Designing a minibinder for an EexN family lipoprotein

The surface that the binder covers on this target, an EexN family lipoprotein from Flavobacteriales, consists of a helix near the end of the chain, the tail that follows it and a loop from the middle of the sequence. The binder is a helical protein of 90 residues. All structures and binding effects here are computed predictions, not measurements.

Target: MKFKLFSIFALAIFATSSCSDPDAWDDEKKQVLIDKCDTEIYDCDCYVKTTVEAFPKAQDYNKTLENESANADAVEAYYQKLDGCMTE

Starting binder: DLLQFLQNIIDEIDNQNPDDEDEVRQARQRVQQIKRILKRILMVLQQQLKKAKSKKKKKEIRQEIKIVRMLLKKVKKILKRLRRQLEKLQ

In silico complex, binder last:
């Protein structure tokens, strides 16, 4: 039998937070990308697809962009792909 | 400095608030020309980045690319605003 008590629920919430796979592009993380997308500049479907393809692990997207000077070649390759998503 | 010159022109156009259909169309045409120039500059800088051998030269080129991308974003926002203004005047 499973755990429906607050103690078990708190552990499940904590485990759900820990079980939030930092590598996966789940719907919530994709929504963050959509919200970040500048609709004046990009086709946002292209923006999201390009980002997920460039960083198959969502954790790597954050880590790479957190230190752009250390990851300069990867960051430039990503931005070069995003340039292809610019409208008109 | 070409990028500074283009930035000054973009900022000048961004501060304009044309309320005449012909003036809006003229501003849009000028910004579209600037967009085409910026895209060409970006292509040239990306080619130069691939050829660059020193870390210092690569860093300089990346800084220029960053400026061009910022200007392209600004240009795109101006074009969208001018399109909306033109639609209201027609």

Each mutant is made from, and compared with, the best design so far, called the template. Substitutions are always in the binder.

1. Q: Is K73E predicted to strengthen or weaken the complex with the target? A: It does neither. Position 73 lies in the binder's third helix, and the model cannot place the binder reliably with either lysine or glutamate there. No contacts can be compared, and the starting design remains the template.

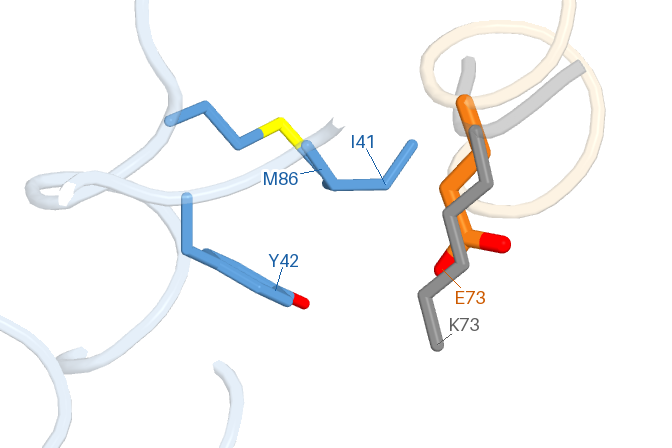
Binder substitution K73E near target I41, Y42 and M86, with the old side chain gray, the new one orange and target residues blue. In every panel, a dashed line is a polar contact in that particular model; only those that persist from model to model count as bonds in the text.

2. Q: What is the binding verdict on K73H? A: Favorable, with stronger binding predicted. The binder now takes a defined position, with H73 resting against target I41. A compact, mostly uncharged ring probably suits this hydrophobic neighbor better than either charged side chain. K73H enters the template.

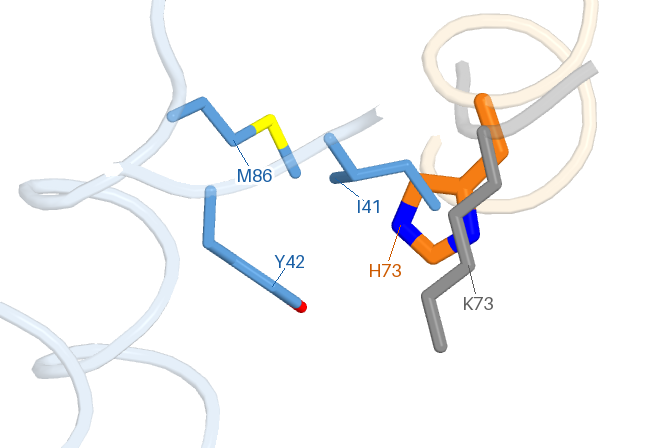
K73H with target I41, Y42 and M86.

3. Q: Predict the outcome of K77E on complex formation. A: It is predicted to be strongly disfavored. K77, in helix 3, only grazes target D38 and E40, yet with glutamate the binder has no reliable placement. The likely cause is that a negative charge replaces a positive one beside these acids. K77 stays.

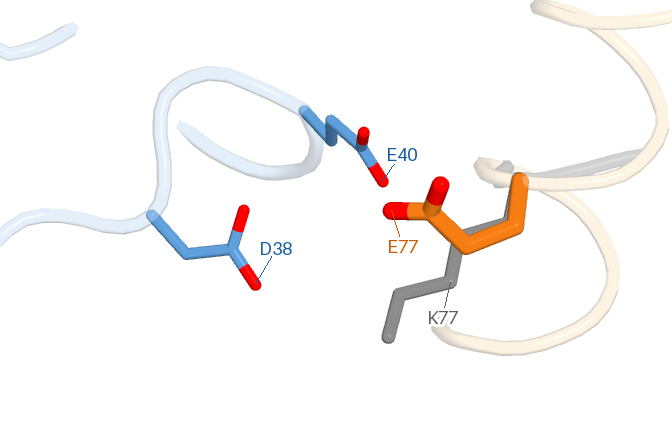
K77E, laid onto the template's pose, with target D38 and E40.

4. Q: Can I order R69E without expecting to lose binding? A: No, predicted binding drops sharply. R69, in helix 3, forms salt bridges with target E76 and D83 and lies against target Y79. Glutamate would turn that attraction into repulsion, and the model no longer settles on a pose. R69 stays.

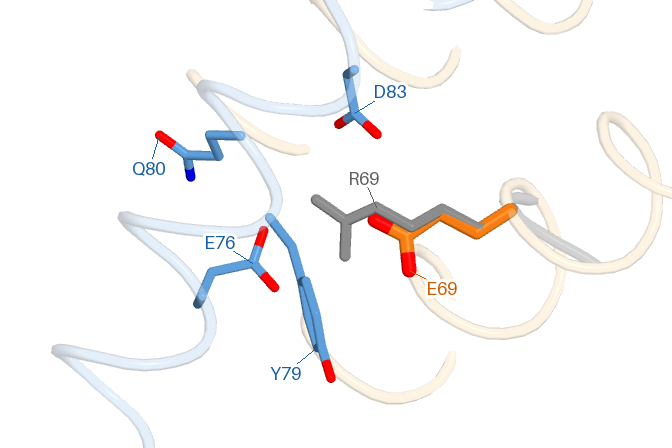
R69E, laid onto the template's pose, with target E76, Y79, Q80 and D83.

5. Q: Does L49M strengthen or weaken the modelled complex? A: It weakens it. This helix 2 position leans on target E76 whether it holds branched leucine or the more flexible methionine, so the contacts do not explain the loss. The template is unchanged.

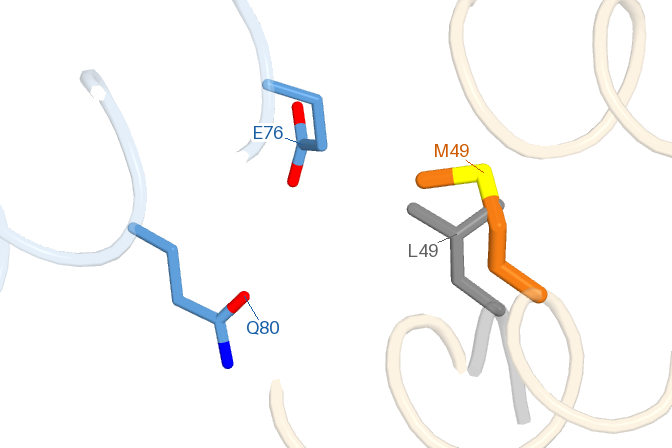
L49M with target E76 and Q80.

6. Q: What is the verdict on Q46R? A: Unfavorable, with weaker binding predicted. Q46, in helix 2, touches target Q80 and hydrogen-bonds to target D83, whereas the arginine mutant has no dependable pose. A positive charge might seem to suit D83, but the longer side chain may not fit where glutamine does. Q46 stays.

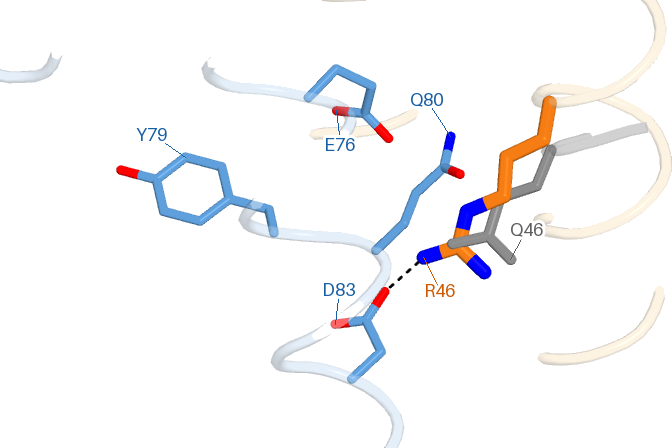
Q46R with target E76, Y79, Q80 and D83.

7. Q: What outcome do you predict for R69T? A: Complex formation is predicted to be strongly disfavored. The defined pose disappears, and with it arginine's links to target E76, D83 and Y79. Threonine is short and neutral, so repulsion is not needed for a large loss here: arginine's reach and positive charge seem to matter in themselves. R69 is kept.

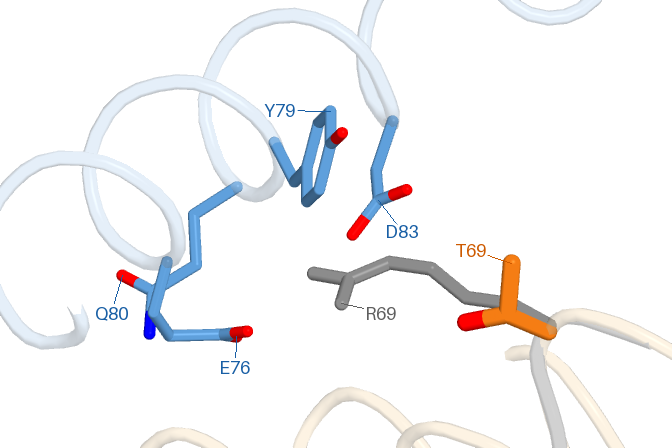
R69T, laid onto the template's pose, with target E76, Y79, Q80 and D83.

8. Q: Can I order K76A without expecting to lose binding? A: Yes, predicted binding holds steady. K76, in helix 3, contacts target E40, I41 and T87, hydrogen-bonding to the last, while alanine keeps only I41. Elsewhere, binder K35 gains a hydrogen bond to target T87, binder K39 meets target M86 and binder L79 meets target E40, which may offset the loss. The template keeps K76.

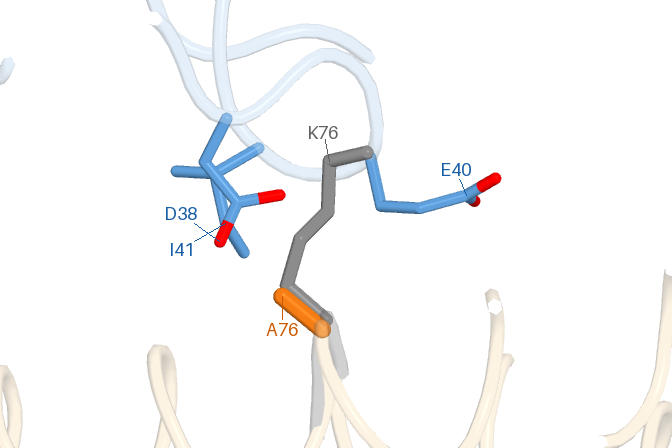
K76A, with the template laid onto the mutant's pose, and target D38, E40 and I41.

9. Q: Is L49Y expected to strengthen or weaken the complex? A: It strengthens it greatly. Leucine touches only target E76, while tyrosine keeps that contact and also reaches target D73, lying against it and forming a hydrogen bond. Binder K58 gains a salt bridge to the same aspartate, and binder K80 a hydrogen bond to the backbone of target T39. A long ring with a polar tip probably offers what leucine and methionine cannot. L49Y joins the template.

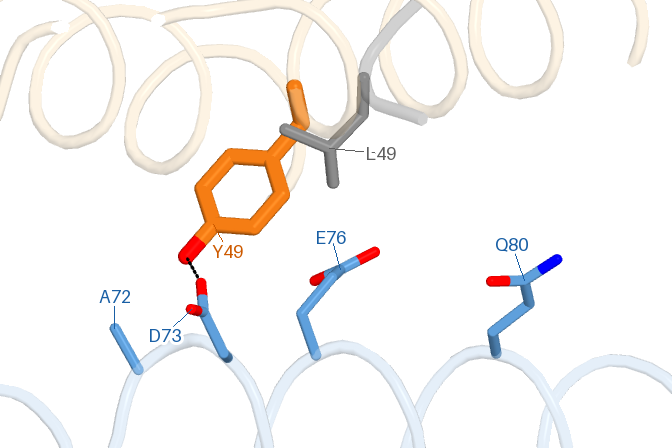
L49Y with target A72, D73, E76 and Q80.

10. Q: What is the binding verdict on Q46I? A: Unfavorable, with weaker binding predicted. In this template Q46 hydrogen-bonds to target E76 and touches target Q80. Isoleucine cannot make that bond, and it sits against target D83 in a different binder pose. Taken with Q46R, this suggests that both glutamine's size and its polarity matter. Q46 stays.

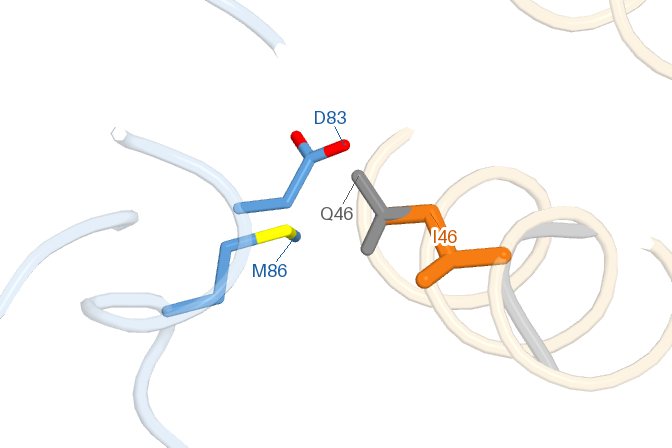
Q46I, with the template laid onto the mutant's pose, and target D83 and M86.

11. Q: Predict the effect of K80M on complex formation. A: It is predicted to be favored. K80, in helix 3, lies along target E40 and hydrogen-bonds to the backbone of target T39 and E40, whereas methionine merely brushes E40. The mutant does better with less contact here, so these interactions do not account for the gain. K80M is carried forward.

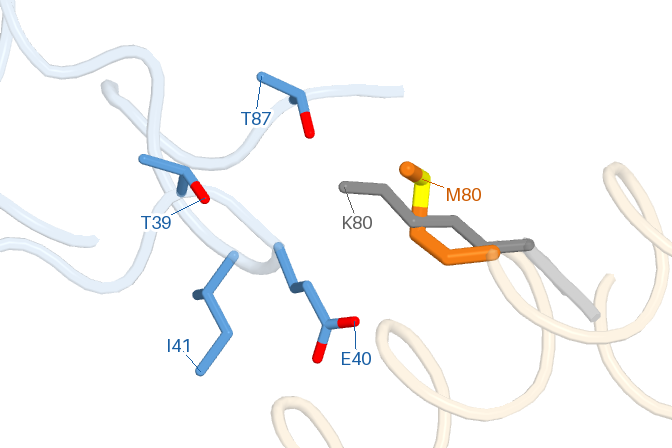
K80M with target T39, E40, I41 and T87.

12. Q: Can I order R83K without expecting to lose binding? A: Yes, binding is predicted to stay about level. Neither side chain at this helix 3 position makes lasting contact with the target, and the positive charge is conserved. The template keeps R83.

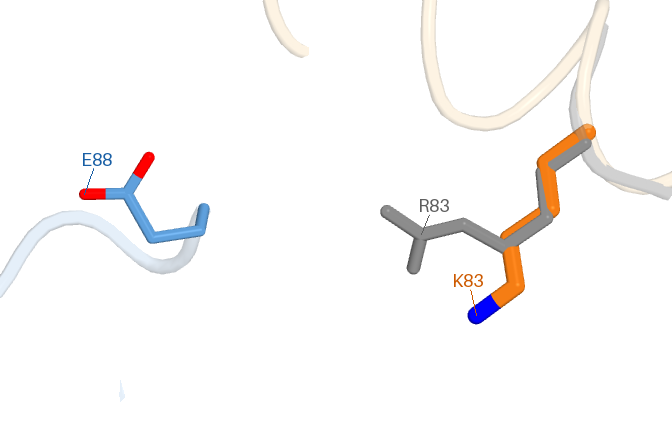
R83K with target E88.

13. Q: Does M80S strengthen or weaken the modelled complex? A: It does neither. Where methionine hardly reaches target E40, serine sits against it and makes a hydrogen bond, but binder K77 loses its contact with target I41. These changes may cancel out. M80 stays.

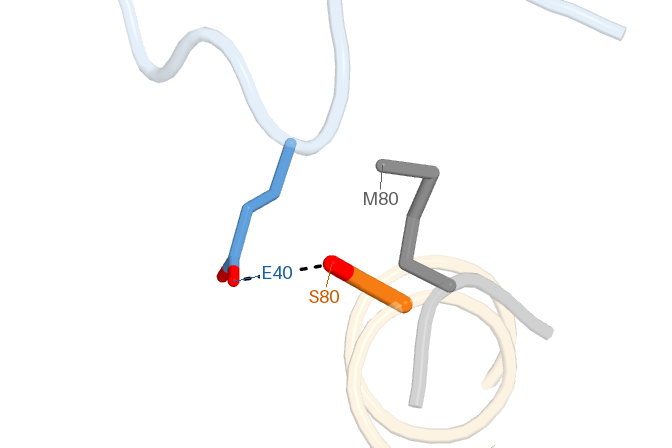
M80S with target E40.

14. Q: What is the verdict on H73K? A: Unfavorable, with weaker binding predicted. H73 now nestles against target I41 and M86 and hydrogen-bonds to target Y42. Restoring lysine preserves the hydrophobic contacts but loses the bond, which is probably part of histidine's advantage. H73 stays.

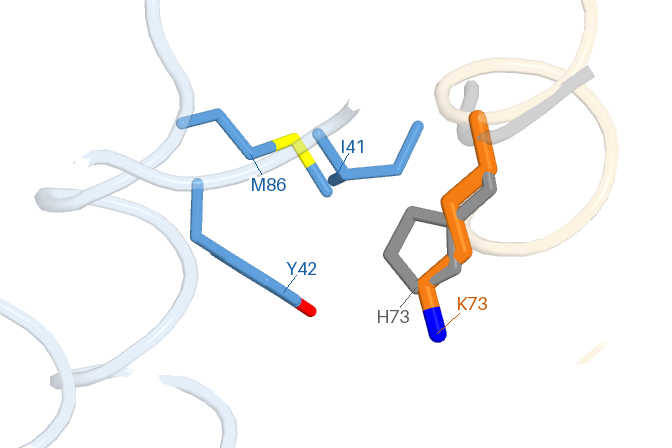
H73K with target I41, Y42 and M86.

15. Q: Predict the outcome of I65L and K76L together. A: Complex formation is predicted to be favored. Both lie in helix 3. I65 rests on target E76, which L65 only skims. K76 touches target E40, I41 and T87 and hydrogen-bonds to T87 and the backbone of T87 and E88, whereas L76 lies against the hydrophobic I41 and M86. Binder L42 and R69 also gain close contact with target D83, and binder L72 with target M86. Better hydrophobic packing is a plausible explanation, but neither substitution is tested alone, so neither can take the credit. Both enter the template.

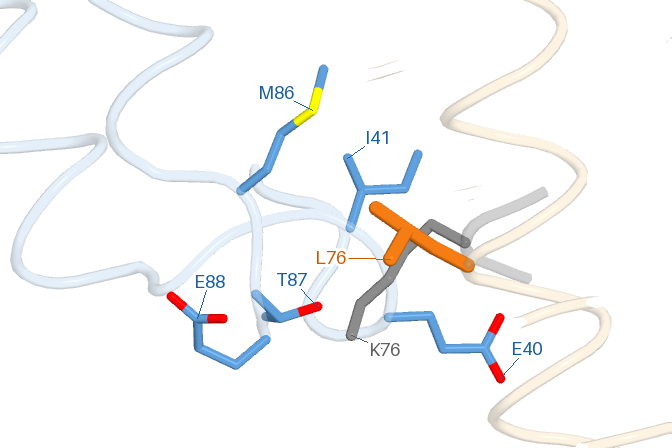
K76L with target E40, I41, M86, T87 and E88.

16. Q: Can I order L79I without expecting to lose binding? A: Yes, predicted binding is essentially unchanged. The two side chains are similarly hydrophobic, and neither keeps in touch with the target from this helix 3 position. L79 stays.

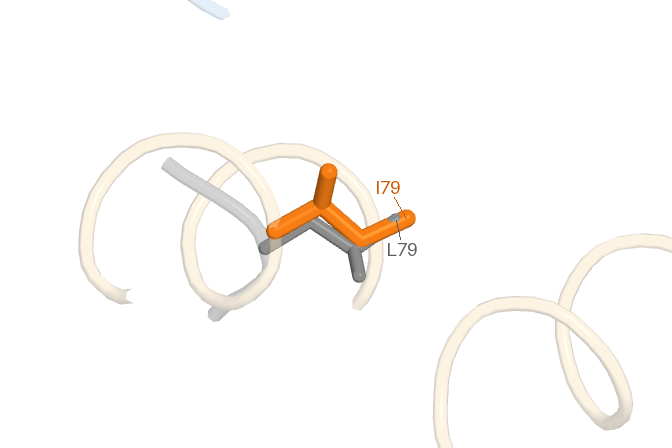
L79I, with no target residue close enough to be drawn.

The best design overall is mutant 15, which carries L49Y, I65L, K73H, K76L and K80M. It is predicted to bind far better than the starting design, and its interface is modelled with confidence.

Final binder: DLLQFLQNIIDEIDNQNPDDEDEVRQARQRVQQIKRILKRILMVLQQQYKKAKSKKKKKEIRQELKIVRMLLHKVLKILMRLRRQLEKLQ

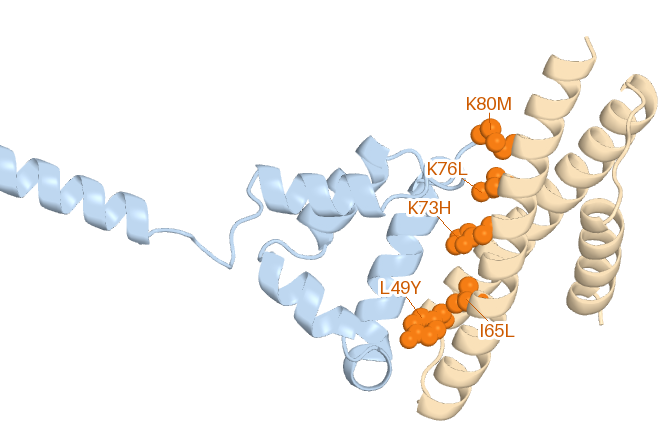
The whole final complex, with the target pale blue, the binder pale orange and side chains that differ from the start shown as orange spheres.

On this largely acidic surface, the predictions favor well-placed positive charges. Binder R69 bridges target E76 and D83, and binder K77 pairs with target D38 and E40. Binder K58 and R84 add salt bridges to target D73 and E40, respectively, though neither is tested by substitution.

Along the target's helix, the predictions favor neutral hydrogen-bonding side chains of the right length: binder Y49 reaching target D73, and binder Q46 meeting target Q80 and D83. At the hydrophobic patch of target I41 and M86, they favor histidine at binder position 73, which also bonds to target Y42. Binder L72 and L76 cover the same patch, although L76 is supported only in combination with L65. At binder position 80, methionine is preferred to lysine and serine does about as well, while positions 79 and 83 tolerate conservative swaps.

The predictions argue most strongly against glutamate at binder positions 69 or 77 and threonine at 69. They also disfavor arginine or isoleucine at 46, methionine at 49 and lysine at 73, so an acidic target does not reward positive charge everywhere.